Scientist: The target is an AMP-binding enzyme C-terminal domain-containing protein from Pseudonocardia sp. 73-21, with this sequence: MVDRYKDIVKSGGKNVSSMRVEAVLHAHPGVLRAAVIGLPHQRWGEAVTAVVVSRPGAVADEKDVLGFCRDRLAGFERPKRVVFADGLPETVGGKVLTYKLRAQLAELYGG

The starting nanobody, numbered sequentially along its chain, is: QVQLVESGGGSVQAGGSLRLSCAASGSIDEVNVLGWFRQAPGKEREGVAALNTILGRTYYANSVKGRFTVSLDNAKNTVYLQMNSLKPEDTALYYCAAWRGGYDDSMSVSKVQYWGQGTQVTVSA

Folding the sequences together gives this model.
Amino acid sequence: MVDRYKDIVKSGGKNVSSMRVEAVLHAHPGVLRAAVIGLPHQRWGEAVTAVVVSRPGAVADEKDVLGFCRDRLAGFERPKRVVFADGLPETVGGKVLTYKLRAQLAELYGG
Amino acid sequence: QVQLVESGGGSVQAGGSLRLSCAASGSIDEVNVLGWFRQAPGKEREGVAALNTILGRTYYANSVKGRFTVSLDNAKNTVYLQMNSLKPEDTALYYCAAWRGGYDDSMSVSKVQYWGQGTQVTVSA
Repeated sequence: MVDRYKDIVKSGGKNVSSMRVEAVLHAHPGVLRAAVIGLPHQRWGEAVTAVVVSRPGAVADEKDVLGFCRDRLAGFERPKRVVFADGLPETVGGKVLTYKLRAQLAELYGG
Repeated sequence: QVQLVESGGGSVQAGGSLRLSCAASGSIDEVNVLGWFRQAPGKEREGVAALNTILGRTYYANSVKGRFTVSLDNAKNTVYLQMNSLKPEDTALYYCAAWRGGYDDSMSVSKVQYWGQGTQVTVSA
């Protein structure tokens, strides 16, 4: 396991591939970048959560992105929320620092 | 602890521009918002512009929106405030500020954890 926080989200007792969900999100025409993380959730343990940077001029909102995912992912794989950002925290090599996103958004689900 | 050192203040005529800089040092991972507040004589300190360093989000007071731009140079840990189309009412002591913000954060003096010593901006008619 090279990047355990990026690869697997355990939600409701099921393993969700963050890379698979990210691949679906990157297929959305309004999405420039996406990172998928698990955040604490009282019911699910972790909730699948998408952090999305929109392409310039894109008008897609959270509902549109969630709808896109509904047609392309199983129910347990779908993000519970989509959080829009203007940029993602990255290493010099371009890897997203998901631990910073998790710390920033730790209270998203009532935290 | 986080130290903030401002520079770039000065005097300009209305319509002019200035760029403020704030170098951040110390345990900067303790904070995730860097921004600017200002205080005119006899008035309370108010938020001007801020940037969330994790999500890249920027925040502006309505009075400066479209004229001021906040930006960050990660390599230098320096936040900038580009102030264009300056007006006499922009005259104030400008403070760099840093804090740890949440998802739906706002620019409030009570949330600020670290302050710089301020740099004066004076805009003459």

Colleague: The structures are computed rather than measured, so every effect on binding is a prediction.

Scientist: The first candidate makes two replacements in the binder's CDR3, G101D and Y103R. G101 only grazes the target's Q104, while Y103 packs against its V83, L105 and L108. What happens?

Colleague: The pair is predicted to diminish binding, and the starting design stays. There is no reliable pose to inspect. A charged arginine may suit that hydrophobic patch poorly, but the aspartate could also be responsible.

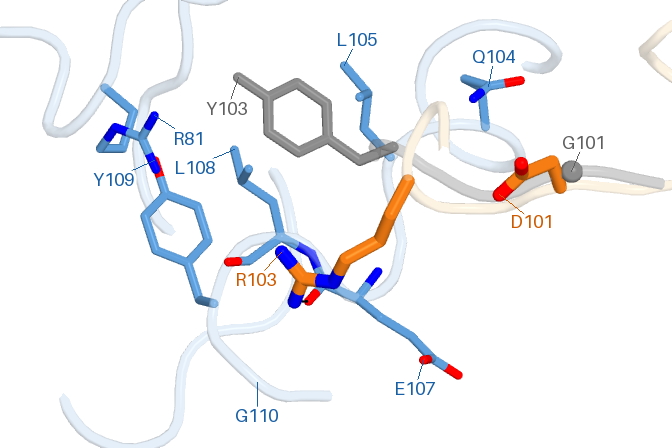
Binder replacements Y103R and G101D near the target's Q104, L105 and L108, with old side chains gray, new ones orange and target residues blue. In every panel, a dashed line is a polar contact in that particular model; a bond that most other predictions lack is treated as absent in the text.

Scientist: What about G102K, also in CDR3? The glycine's backbone hydrogen-bonds to Q104 in the target's helix.

Colleague: Predicted binding is essentially unchanged, so the glycine stays. The lysine forms a salt bridge with the target's E107, but the backbone hydrogen bond is gone. The gain and loss may cancel.

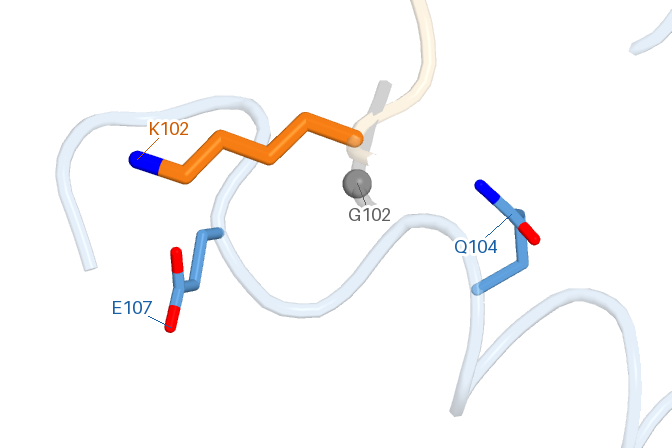
Binder replacement G102K with the target's Q104 and E107.

Scientist: In CDR2, the binder's G56 hardly reaches the target's loop residues D86 and G87. How does G56Y fare?

Colleague: It is predicted to boost binding, and this becomes the best design so far. The tyrosine lies against the target's D86, G87 and L88, probably covering surface that glycine leaves bare. Next door, the binder's R57 trades its hydrogen bond to the target's F84 backbone for packing against A85.

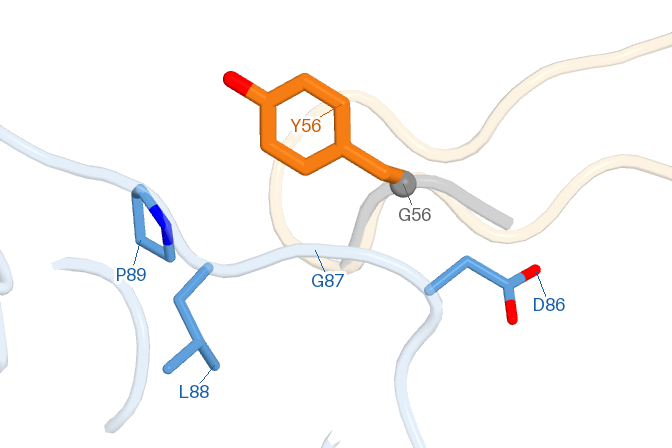
Binder replacement G56Y beside the target's D86, G87, L88 and P89.

Scientist: With Y56 in place, take L55Q. This CDR2 leucine rests against the target's A85 and Q104, and its backbone hydrogen-bonds to the backbone of D86 and G87.

Colleague: That is computed to be strongly unfavorable, and leucine is kept. No dependable pose emerges. Glutamine could in principle make the same backbone bonds, so I infer that leucine's nonpolar side chain helps seat the loop.

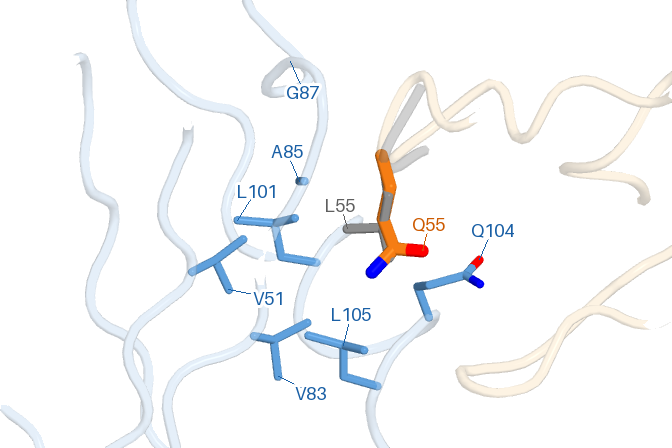
Binder replacement L55Q among the target's V83, A85, L101, Q104 and L105.

Scientist: And G102S? In the best design so far, the binder's G102 only brushes the target's Q104.

Colleague: The replacement is computed to be about neutral and is not carried forward. Serine makes the same marginal contact, which suggests that a small side chain fits here but finds little to do.

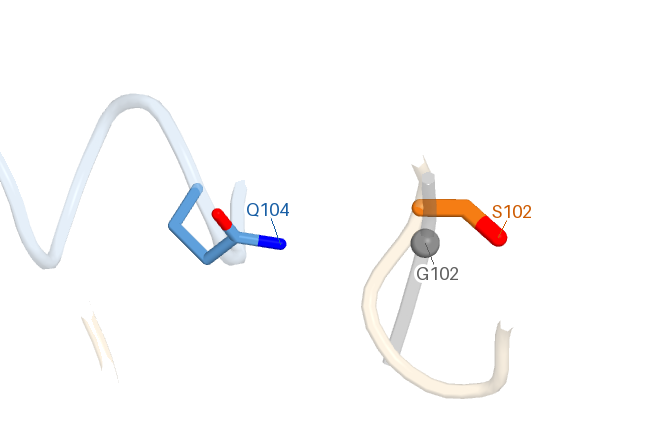
Binder replacement G102S next to the target's Q104.

Scientist: This candidate combines Y56R and T58D in CDR2. The tyrosine covers the target's D86, G87 and L88, and the threonine is only just in contact with D86.

Colleague: Together they are predicted to diminish binding, so neither is adopted. R56 still packs against D86 and G87 and hydrogen-bonds to the L88 backbone. The binder's R57 regains its bond to the target's F84, while N52 loses one to Q104. The new D58, however, puts a negative charge near the target's D86. Repulsion is a plausible cause, though the two replacements cannot be separated.

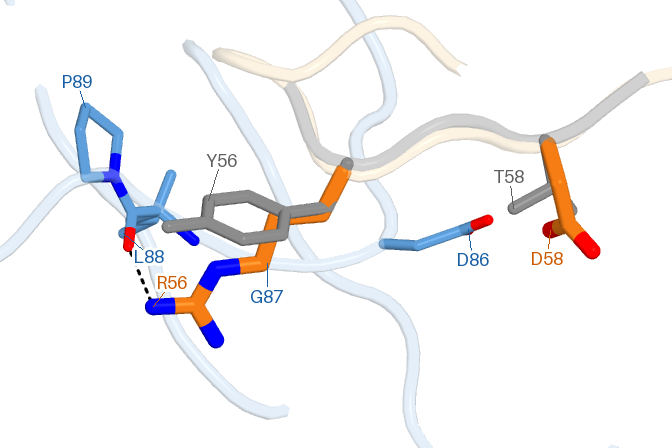
Binder replacements Y56R and T58D by the target's D86, G87 and L88.

Scientist: The binder's I54, in CDR2, sits against K100, L101 and Q104 of the target's helix. What does I54L do?

Colleague: A large drop in binding is predicted, and isoleucine stays. The complex cannot be modeled with confidence. The two residues have the same size and similar hydrophobicity, but isoleucine branches closer to the backbone, so shape probably matters here.

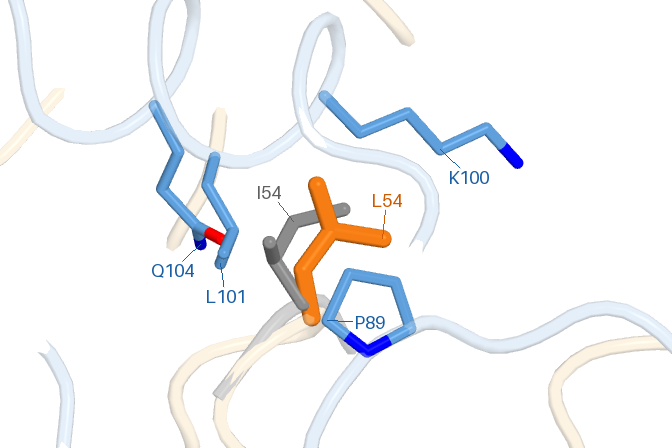
Binder replacement I54L with the target's P89, K100, L101 and Q104.

Scientist: Then consider L55W, at the leucine that touches the target's A85 and Q104 and pairs its backbone with D86 and G87.

Colleague: Tryptophan is predicted to diminish binding sharply and is set aside. Without a trustworthy pose I can only infer why: its broad, rigid ring may not fit between the target's loop and helix. Being hydrophobic is apparently not enough.

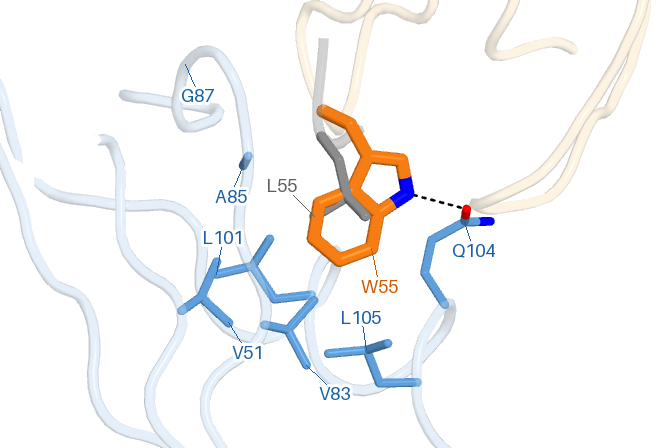
Binder replacement L55W among the target's V83, A85, G87, L101 and Q104.

Scientist: Now N32T in CDR1, together with Y103H in CDR3. The asparagine hydrogen-bonds to the target's Q104, and the tyrosine lies on its V83, L105 and L108.

Colleague: This candidate is computed to be favorable and becomes the best design so far. T32 keeps the bond to Q104, the smaller H103 packs only against L108, and the binder's N52 loses its bond to Q104. These sparser contacts do not explain the gain, and neither replacement can take the credit alone.

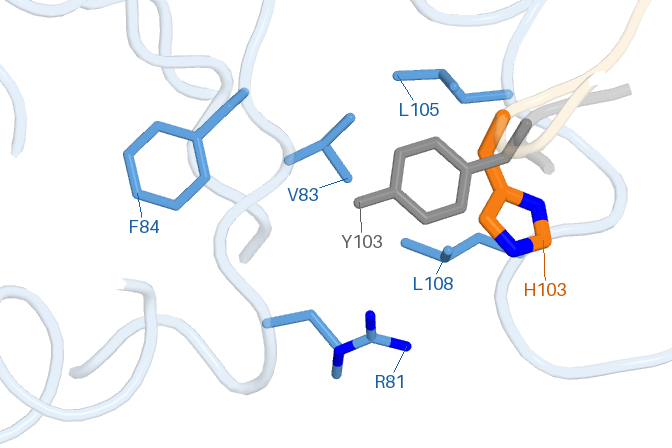
Binder replacement Y103H near the target's V83, L105 and L108.

Scientist: On that background, what about Y56K with G102K? Y56 packs against the target's D86, G87 and L88, and the G102 backbone hydrogen-bonds to its Q104.

Colleague: The two lysines are predicted to boost binding, and both are carried into the new best design so far. K56 lies against D86 and G87. K102 keeps the backbone bond this time and adds a salt bridge to the target's E107. The binder's R100 also gains a hydrogen bond to the backbone of the target's A103. Positive charge near D86 and E107 may help, but G102K alone was neutral in the starting design, so the gain belongs to the pair in this setting.

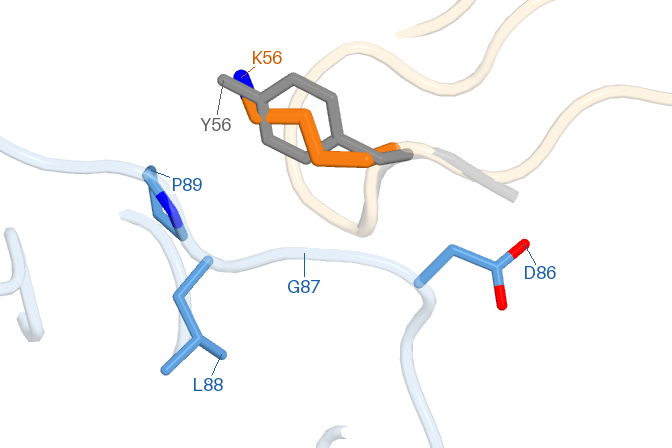
Binder replacement Y56K beside the target's D86, G87 and L88.

Scientist: Another candidate has T32K and L55G. The threonine hydrogen-bonds to the target's Q104. The leucine packs against A85 and Q104 while bonding through its backbone to D86 and G87.

Colleague: The combination is computed to be highly unfavorable, and both original residues stay. No credible pose is found. Glycine removes the packing side chain and makes the loop more flexible, which would fit the other results at position 55, although the long lysine at 32 may contribute.

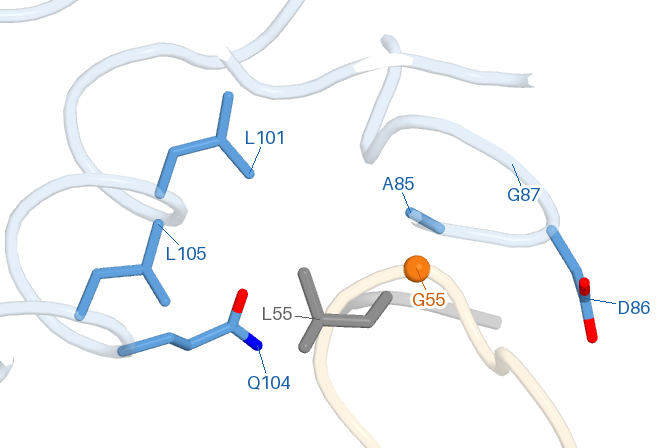
Binder replacement L55G with the target's A85, D86, G87 and Q104.

Scientist: How does R100S come out? That CDR3 arginine hydrogen-bonds to the backbone of the target's A103.

Colleague: It is predicted to diminish binding, so arginine is retained. Serine makes no lasting contact with the target, presumably because it is too short to reach the helix. The binder's I54 picks up packing against the target's P89, but that does not seem to compensate.

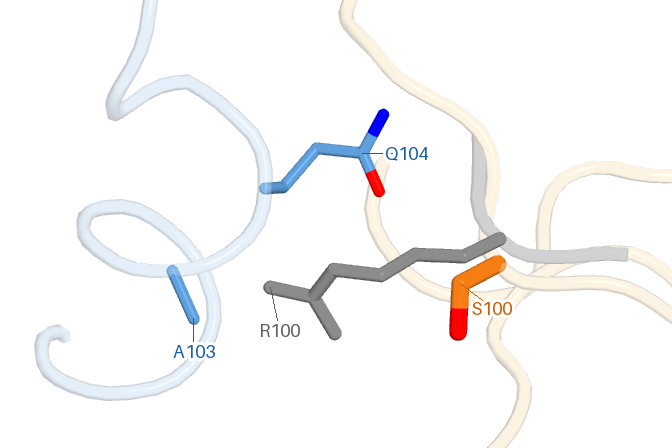
Binder replacement R100S near the target's A103 and Q104.

Scientist: Suppose the binder takes T32N and H103W. T32 has its hydrogen bond to the target's Q104, and H103 rests on L108.

Colleague: That is computed to be very unfavorable, and the best design so far stands. Yet N32 keeps the bond to Q104, and W103 spreads over the target's V83, L105 and L108. The binder's N52 also bonds to Q104 again, and I54 touches P89. The contacts do not account for the loss. They resemble those of the starting design, so threonine at 32 with histidine at 103 again looks preferable, without our knowing which matters more.

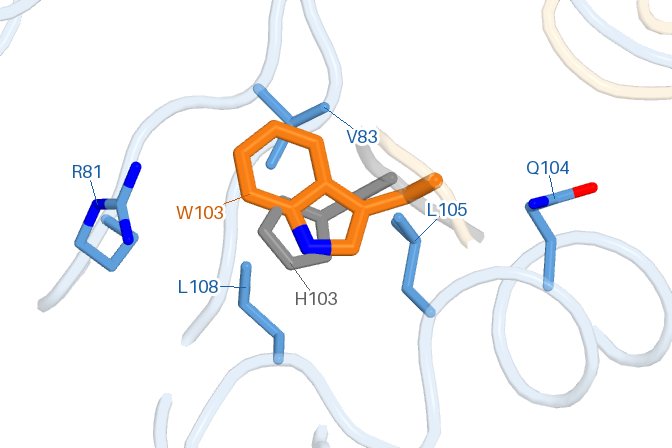
Binder replacement H103W by the target's V83, L105 and L108.

Scientist: What of N52I with L55H, both in CDR2? N52 now scarcely meets the target's Q104. L55 still has its packing against A85 and Q104 and its backbone bonds to D86 and G87.

Colleague: The pair is predicted to diminish binding greatly and is dropped. The pose is too uncertain to read. A flat, polar histidine may be a poor substitute for leucine, but I cannot isolate that from the effect of isoleucine at 52.

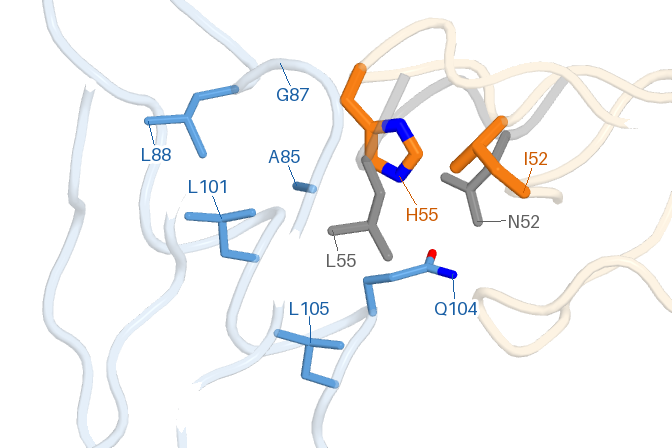
Binder replacements L55H and N52I, laid onto the earlier design's pose, near the target's A85, G87, L101 and Q104.

Scientist: And N52M with I54S? The asparagine is at the fringe of the target's Q104, and the isoleucine packs against K100, L101 and Q104.

Colleague: This candidate is computed to be strongly unfavorable, so nothing is carried forward. M52 packs against Q104, and S54 touches the same helix residues as isoleucine while adding a hydrogen bond to Q104. The binder's D29 also meets the target's Y99. A small polar serine probably fills that space less well than isoleucine, even with the same neighbors, but the methionine may share the blame.

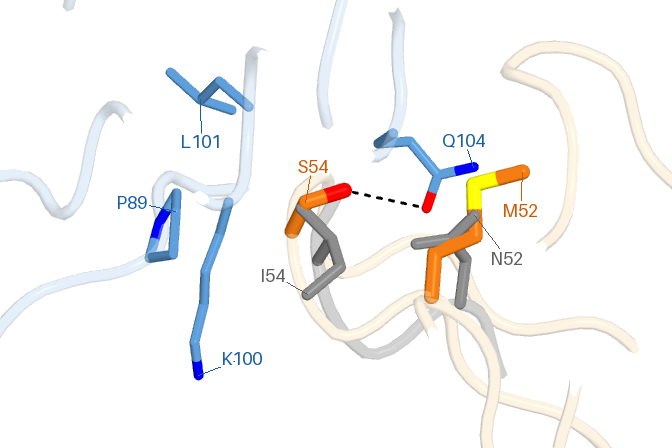
Binder replacements I54S and N52M with the target's K100, L101 and Q104.

Scientist: Take L55R on its own, replacing the leucine that lies against the target's A85 and Q104 and shares backbone bonds with D86 and G87.

Colleague: Arginine is predicted to diminish binding severely, so leucine remains. No convincing pose results. Although the acidic D86 is nearby, the target's V83, A85, L101 and L105 make the surroundings largely nonpolar, which likely suits a long charged side chain badly.

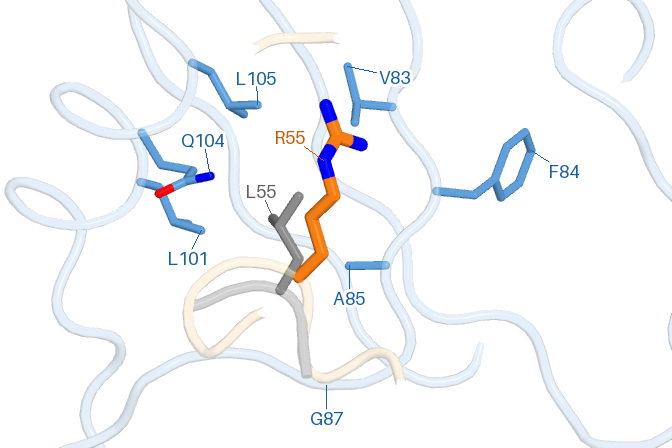
Binder replacement L55R, laid onto the earlier design's pose, among the target's V83, A85, L101, Q104 and L105.

Scientist: Which design is best overall?

Colleague: The one carrying N32T, G56K, G102K and Y103H relative to the start. It is predicted to bind far better than the starting nanobody, and its interface is modeled with confidence. Its sequence is: QVQLVESGGGSVQAGGSLRLSCAASGSIDEVTVLGWFRQAPGKEREGVAALNTILKRTYYANSVKGRFTVSLDNAKNTVYLQMNSLKPEDTALYYCAAWRGKHDDSMSVSKVQYWGQGTQVTVSA

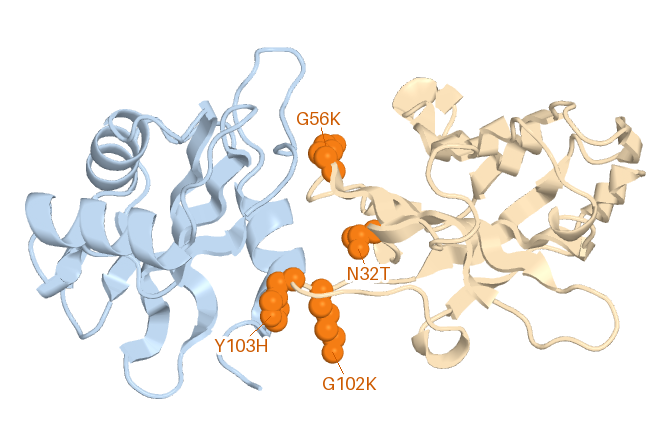
The whole final complex, with the target pale blue, the binder pale orange and side chains that differ from the start as orange spheres.

Scientist: So what does this target want from a binder?

Colleague: The predictions favor a closely fitted hydrophobic center in CDR2. The binder's I54 sits against the target's K100, L101 and Q104, while L55 packs against A85 and Q104 and pairs its backbone with D86 and G87. Beside them, position 56 does better with a side chain covering D86 and G87, either tyrosine or, alongside K102, lysine. R57 hydrogen-bonds to the target's F84 backbone.

Along the helix, they favor polar partners. The target's Q104 takes hydrogen bonds from the binder's T32 and the backbones of G101 and K102. K102 also pairs with the target's E107, and a long R100 reaches the A103 backbone. Histidine at binder position 103, resting on L108, is favored in combination with T32.

They argue against replacing I54 or L55, even with another hydrophobic residue, and against shortening R100. More tentatively, since the evidence comes from paired replacements, avoid an acidic residue near the target's D86, aspartate at binder position 101, and arginine or tryptophan at binder position 103.